Side-chain swaps in a minibinder for LolD

The target is LolD, the ATP-binding protein of the lipoprotein-releasing system, from Elusimicrobiota: MIKLEHITKIYGQGDENLCVLEDVTLTLPRGKFTVLLGPSGSGKSTLLNLIAMLDKPTSGTIYLDGQNITALKSETARSALRLKKMGFVFQFDGLLPEFSLLENVDMPALMRGRPDPKKAQQLLENLGLGAISHKLPADLSGGEKQRASIARALRNDPPLLLADEPTGNLDTARKQQVFEDFARMSREQGLTVLMVTHDVHAADYADEVYTLENRKLVKTK

The starting binder has 65 residues: MEEQFKKAVELLEKEVKEAQKKEADHRREHGYELPDDALMSEIRNGKVFQDFVDLGKSVLKEMAQ

Predicted starting complex, target first:
Amino acid sequence: MIKLEHITKIYGQGDENLCVLEDVTLTLPRGKFTVLLGPSGSGKSTLLNLIAMLDKPTSGTIYLDGQNITALKSETARSALRLKKMGFVFQFDGLLPEFSLLENVDMPALMRGRPDPKKAQQLLENLGLGAISHKLPADLSGGEKQRASIARALRNDPPLLLADEPTGNLDTARKQQVFEDFARMSREQGLTVLMVTHDVHAADYADEVYTLENRKLVKTK
Amino acid sequence: MEEQFKKAVELLEKEVKEAQKKEADHRREHGYELPDDALMSEIRNGKVFQDFVDLGKSVLKEMAQ
């Protein structure tokens, strides 16, 4: 699915710079749940931005299913590929407060001019939220909002799901539920999932685990 | 449907602008120092939502023909 070869990321120019990633090589196997562990400030979010084409590496190459996405120069081409190939789950759910849960989940399809509330309803049902699809975000628990944001991320059938600290605002029981959901989606639906987190317990649910420390990446499972 | 669509684009764009401002403020105050996880997540959300704003505006332009 994703391959990083010798990725280095340095911010700044001349005398003032910050090396965040140094010679990072990583393979995300198709249909597997991969967890990237690291403390805050370790560069795990920077790595996610590079995979998502939201930033460019200083050196090295990134492939998406054999395509060299590092060679894409146009922001229009990068945006189009991101929209087609990637779903995103954030630490904040990002639900639009004036829209129902159903409307939020269907939003990615609405923006393409092709809304399909039946598809959005099915995604909500698959995450145990079918009975509350009419509710506004203010009426939901944090766990319900996070599962809704997962449903939204899946709406356009992306082959890859990128999750950035998706449990950072959840209690222990709700964190476990999200970890189980990602593991189930990869196992049962063949979804490729990368989660970056500092929560070591996510490792218990992952097929592969990497640890980012001192700007370098080491496979630990 | 058209009215709901326009509202969705407007709300998404508001989120994008707020995230852009927070990113600019962080850069001005802290230079190249990495934001904490919460701020990074909000900044990333804004960049992803920009994709949807651009797409939605393109669709709205076609509808106005």
């Amino acid at each position: 699915m994703i391959k990083l070869e010798h990725i280095t990321k340095i911010y700044g120019q001349g005398d003032e710079n910050l090396c965040v990633l140094e010679d990072v090589t990583l393979t995300l196997p198709r249909g597997k749940f991969t967890v990237l562990l690291g403390p805050s400030g370790s560069g795990k979010s920077t790595l996610l931005n590079l995979i998502a084409m939201l930033d460019k590496p200083t050196s090295g190459t990134i492939y998406l299913d054999g395509q060299n996405i590092t060679a894409l120069k146009s922001e229009t081409a990068r945006s189009a590929l991101r929209l087609k190939k990637m779903g995103f789950v954030f630490q904040f759910d990002g639900l639009l407060p004036e829209f129902s849960l159903l409307e939020n989940v269907d939003m990615p399809a609405l923006m393409r001019g092709r809304p399909d509330p039946k598809k959005a309803q099915q995604l909500l049902e698959n995450l145990g939220l079918g009975a509350i699809s009419h509710k506004l975000p203010a009426d939901l628990s944090g766990g319900e909002k996070q599962r809704a944001s997962i449903a939204r991320a899946l709406r356009n059938d992306p082959p890859l799901l990128l999750a950035d600290e998706p449990t950072g605002n959840l209690d222990t029981a709700r964190k476990q539920q999200v970890f189980e959901d990602f593991a189930r989606m990869s196992r049962e639906q063949g979804l490729t999932v990368l989660m970056v987190t500092h929560d070591v317990h996510a490792a218990d649910y992952a097929d592969e685990v990497y640890t980012l420390e001192n700007r370098k990446l080491v496979k630990t499972k | 449907m058209e009215e709901q669509f326009k509202k969705a684009v407007e709300l998404l764009e508001k989120e994008v602008k707020e995230a852009q401002k927070k990113e600019a403020d962080h850069r001005r105050e802290h230079g190249y120092e990495l934001p904490d996880d919460a701020l990074m997540s909000e900044i990333r959300n804004g960049k992803v939502f920009q994709d949807f704003v651009d797409l939605g505006k393109s669709v709205l332009k076609e509808m106005a023909q």

The binder is two helices joined by a loop. Its first helix lies against LolD's L96, F99 and M111, and the loop reaches LolD's Y11. The second helix runs from a polar region around target K44 and D164, past F90 and F92, to R82 and L83.

All structures and outcomes here are computed, so experiments could tell a different story. Each variant is built on, and compared with, the best design so far, called the parent.

What does G56V do to a second-helix position where glycine only grazes target M111? The variant is predicted to bind worse, so glycine stays. Valine rests against M111, but binder V9 loses its hold on that methionine, suggesting that the added bulk disturbs neighboring packing.

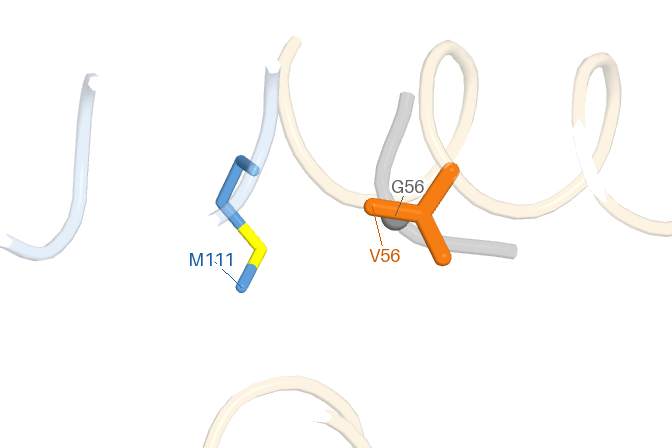
G56V beside target M111, with the old side chain in gray, the new one in orange and the target in blue. Throughout, dashed lines are the polar contacts of just the one model drawn; the text follows the consensus of the predictions, so the two can differ.

Is there room for L12W and D37W? Binder L12 touches target L96, M107 and M111, while D37 hydrogen-bonds to target S40 and forms a salt bridge with K44. Predicted binding worsens, and the parent stands. W12 keeps the leucine's partners, whereas W37 trades those polar links for a hydrogen bond to target Q91. Binder S41 loses its own bond to Q91, so the large rings may be unsettling their surroundings.

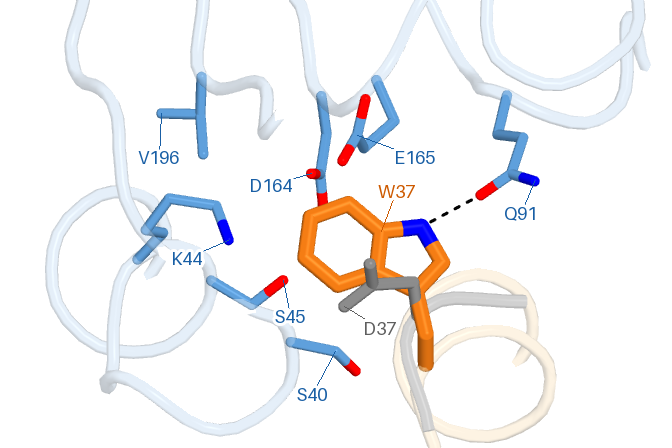
D37W among target S40, K44, Q91, D164 and E165.

How do A38Q and M40A fare in the second helix, where A38 meets target F92 and M40 meets target S45? The pair is predicted to bind better and becomes the parent. Q38 reaches target Q91, A40 only brushes S45, and binder S41 and E42 now touch F92. Trimming the methionine may let the helix settle, though neither swap is tested alone.

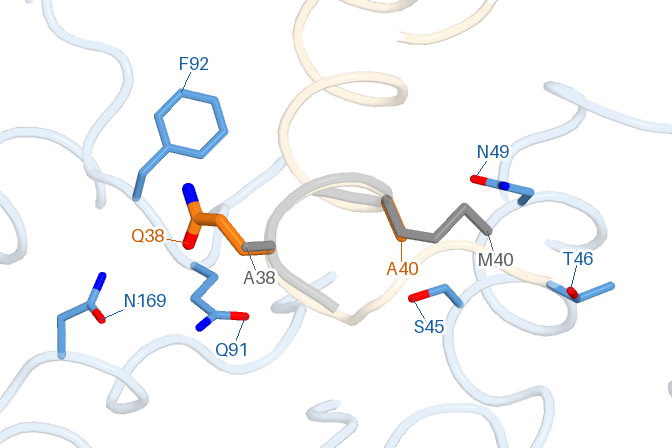
A38Q and M40A with target S45, Q91 and F92.

What about E42D with D51T? Binder E42 leans on target F92, and D51 hydrogen-bonds to target S79, touches L83 and pairs with the charge of R82. This variant is predicted to bind worse and is set aside. The shorter D42 has no lasting contact, and T51 replaces the salt bridge with a hydrogen bond. Either loss could be responsible.

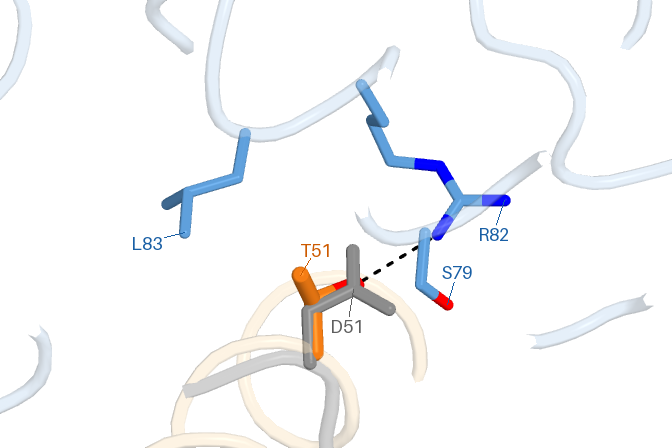
D51T beside target S79, R82 and L83.

Do two serines, Q38S and V59S, make a difference? In the parent, Q38 touches target Q91 and V59, late in the second helix, touches target R112. Predicted binding is about the same, so the parent remains. S38 lies against target F92 and S59 hydrogen-bonds to the backbone of target M111, perhaps an even exchange.

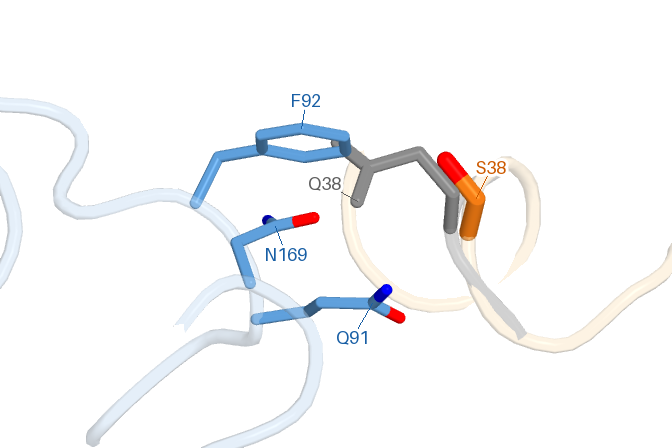
Q38S near target Q91 and F92.

Does E42L suit the spot where glutamate meets the ring of target F92? The leucine version is predicted to bind worse and is dropped. Although hydrophobic, L42 finds no steady partner. Aspartate also lost this contact, so glutamate's reach may be what matters.

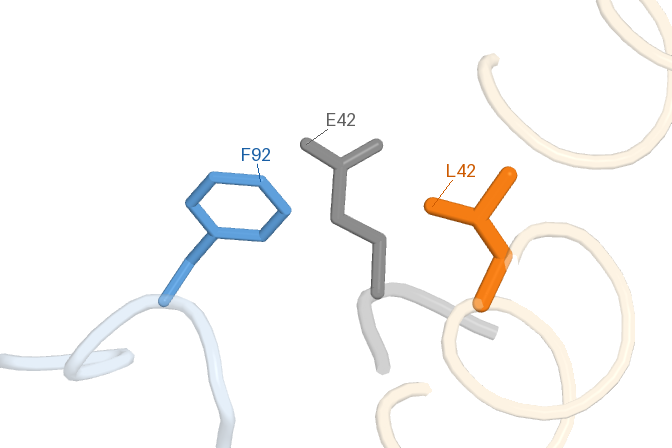
E42L next to target F92.

What happens with K47F and D51V, when K47 lies against target L54 and D51 bonds to target S79 and R82? The variant is predicted to bind far worse, leaving the parent in place. F47 still meets L54, and V51 touches S79 and R82 but can bond to neither. Losing those polar links is a plausible cause, though the swap at 47 may contribute.

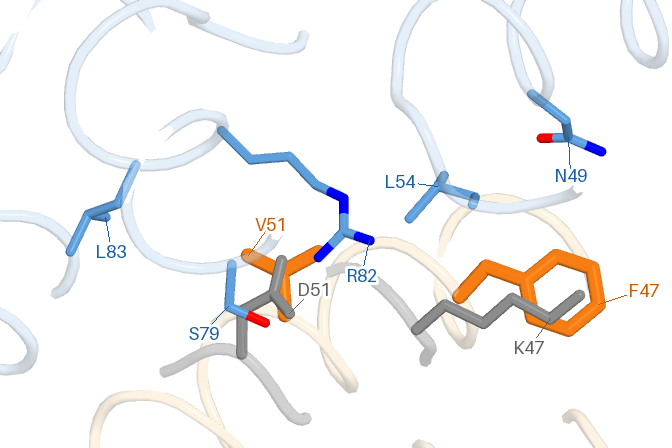
K47F and D51V with target L54, S79, R82 and L83.

Would K47R and D51N, at those same contacts with target L54, S79 and R82, behave differently? Predicted binding is again far worse, and neither swap is kept. R47 stays on L54, while N51 hydrogen-bonds to S79 and R82 but carries no charge. Every replacement of D51 removes the salt bridge, which points to its importance, although both of the steepest declines also involve losing K47.

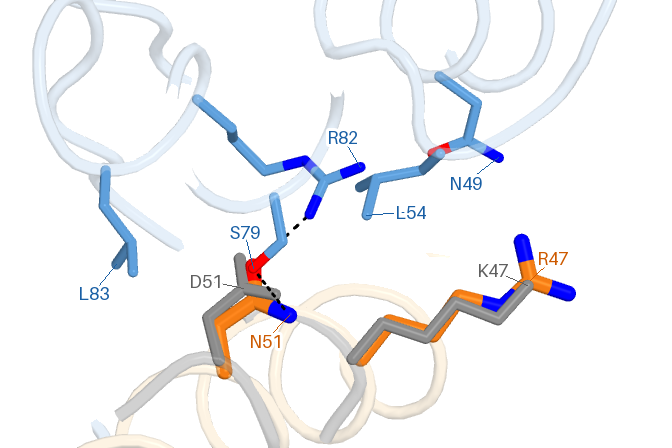
K47R and D51N with target L54, S79, R82 and L83.

How does K7R combine with D37L? K7 in the first helix touches target F99, and D37 sits by target S40 and E165 while pairing with K44. The combination is predicted to bind worse, so the parent holds. R7 gains a salt bridge to target E98, but L37 keeps only the contact with E165. Leucine may offer too little to this polar site.

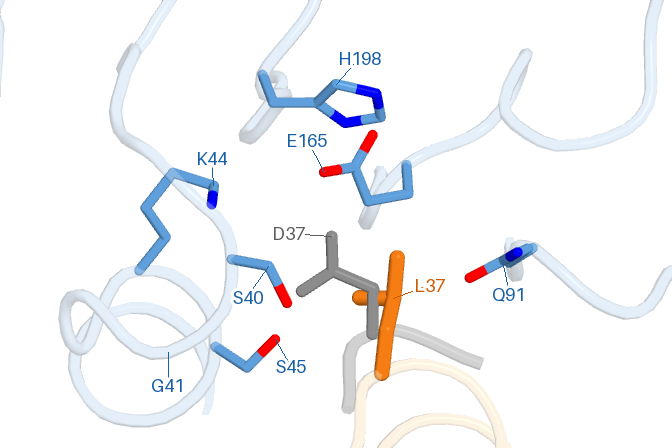
D37L among target S40, K44 and E165.

What follows from R44M and N45R, midway along the second helix? Binder R44 hydrogen-bonds to target S45 and N49, forms a salt bridge with D164 and touches L48, L54, F88 and F90. Binder N45 rests on target F90 and F92. The variant is predicted to bind better and takes over as parent. M44 gives up the polar bonds but stays against L48, L54, F88 and D164, while R45 touches target F90 and G94 and hydrogen-bonds to the F92 backbone. Methionine may suit the largely oily pocket, or the new backbone bond may help; the two effects cannot be separated.

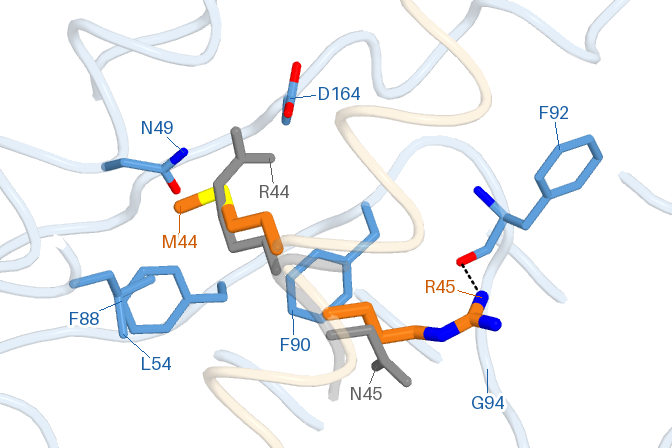
R44M and N45R with target L54, F88, F90, F92, G94 and D164.

Where do D37Y and R45M lead, given D37's salt bridge to target K44 and R45's bond to the target F92 backbone? Predicted binding hardly moves, and the parent is retained. Both links vanish, but Y37 keeps a backbone hydrogen bond to target S40 and reaches Q91 and H198, while M45 still covers target F90 and G94. The added packing may offset the losses.

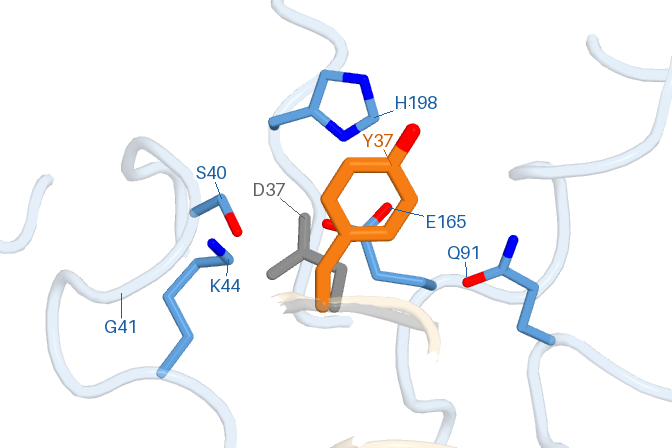
D37Y among target S40, K44, Q91, E165 and H198.

Does Y32F matter in the loop, where tyrosine lies on target Y11 and G12? The variant is predicted to bind about as well, and Y32 stays. Phenylalanine makes the same contacts, so the hydroxyl appears to add little.

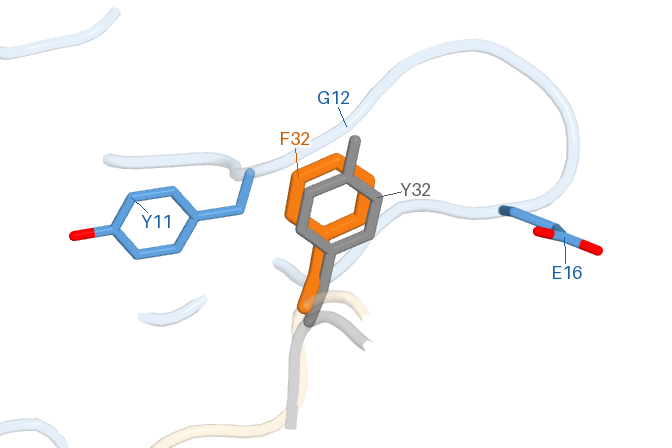
Y32F beside target Y11 and G12.

What if both helices change, through L11F and F49I? L11 touches target L96, E98 and F99, and F49 touches target G94 and R152. Modelled binding is roughly unchanged, so the parent continues. F11 shifts to target L96 and P97, while I49 makes no consistent contact. New packing elsewhere, including binder M44 on target F90, might compensate.

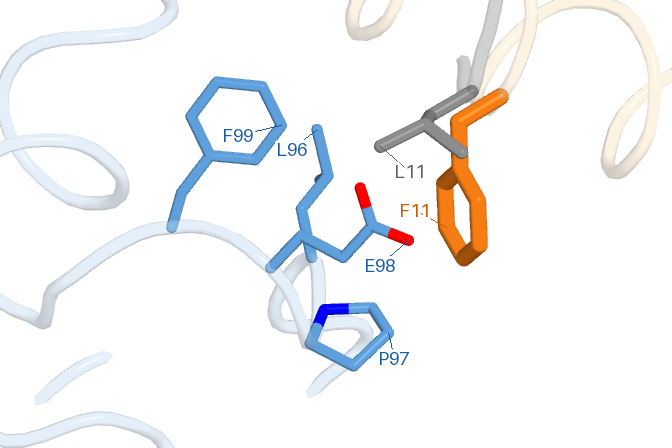
L11F with target L96, P97, E98 and F99.

And Y32I, which removes the ring that meets target Y11 and G12? Predicted binding stays level, and the swap is not carried forward. Isoleucine instead touches target Q13, E16, N17 and L18, suggesting that the loop has more than one workable resting place.

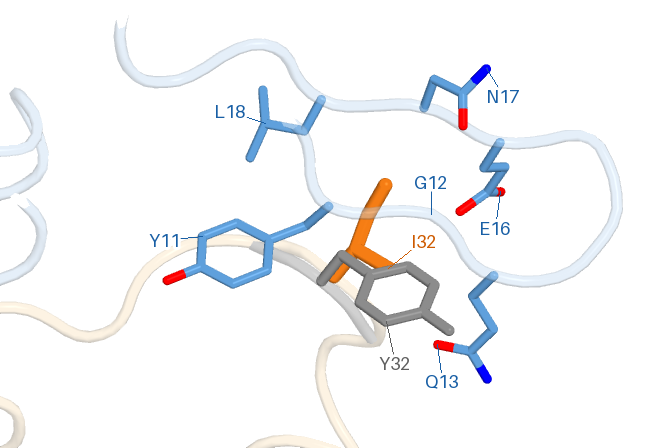
Y32I near target Y11, G12, Q13, E16, N17 and L18.

What comes of F5I, early in the first helix, where phenylalanine presses on target L110 and M111? It is predicted to bind better and becomes the parent. I5 keeps both partners. Binder M1, Q4 and A8 gain contacts with target G113, L110 and M111 respectively, though binder L12 loses M111. The smaller side chain probably lets this end of the helix sit closer.

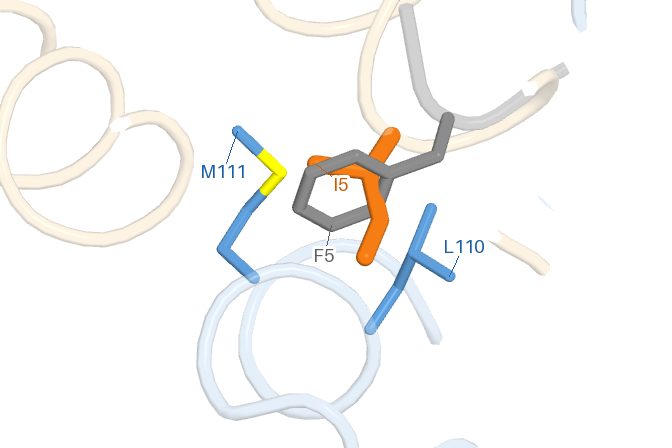
F5I against target L110 and M111.

Do R27L and Q38A shift anything? R27 in the first helix has no regular target partner, and Q38 now touches target F92. There is no clear change in predicted binding, and the parent stays. L27 also lacks a partner and alanine still reaches F92, hinting that the earlier gain owed more to M40A than to glutamine.

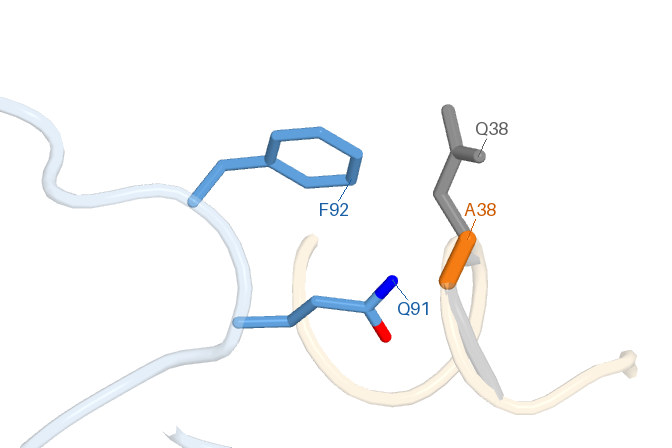
Q38A near target Q91 and F92.

What is the effect of Y32G with S41T? Y32 lies on target Y11 and G12, and S41 hydrogen-bonds to the backbone of target Q91. The pair is predicted to bind worse and is not adopted. G32 only skims target Q13, binder L34 loses target Y11 and V20, and T41 bonds to target S45 and D164 instead. A looser loop or the redirected hydroxyl could explain the decline.

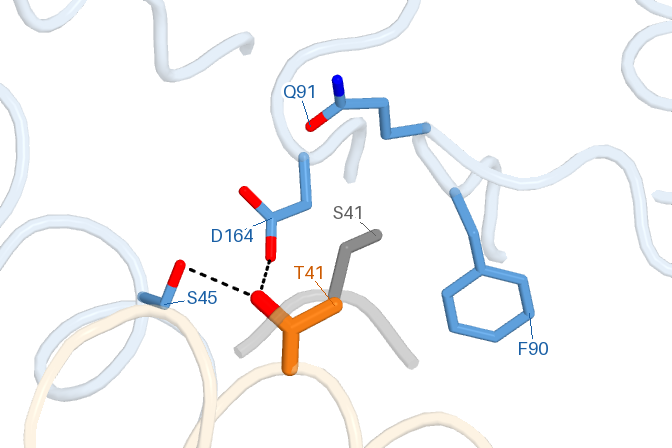
S41T among target S45, F90, Q91 and D164.

The best design carries F5I, A38Q, M40A, R44M and N45R, has a confidently modelled interface, and is predicted to bind far better than the start: MEEQIKKAVELLEKEVKEAQKKEADHRREHGYELPDDQLASEIMRGKVFQDFVDLGKSVLKEMAQ

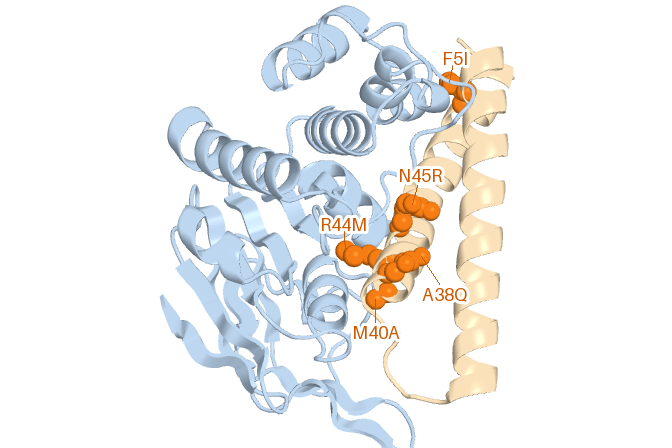
The whole final complex, with LolD in pale blue, the binder in pale orange and the side chains that differ from the start as orange spheres.

The predictions favor a hydrophobic face spanning both binder helices. I5, L11, L12, F52 and L55 cover the target surface around L83, L96 and M107 to M111, and V48 meets target F88 and F90. Size matters here: isoleucine is preferred to phenylalanine at binder position 5, and glycine to valine at 56. A small residue at 40 and the combination of M44 with R45 are also favored, on the evidence of paired swaps.

Around that face, the predictions favor keeping binder E42 within reach of target F92, K47 on target L54, D51 paired with target R82, and probably S41 bonded to target Q91. Binder position 38 is permissive, 32 accepts aromatic or branched hydrophobic side chains, and 37 appears to take aspartate or tyrosine. The swaps to avoid are aspartate or leucine at 42 and, above all, replacing K47 and D51 together. With less certainty, the same goes for glycine at 32 and leucine or tryptophan at 37.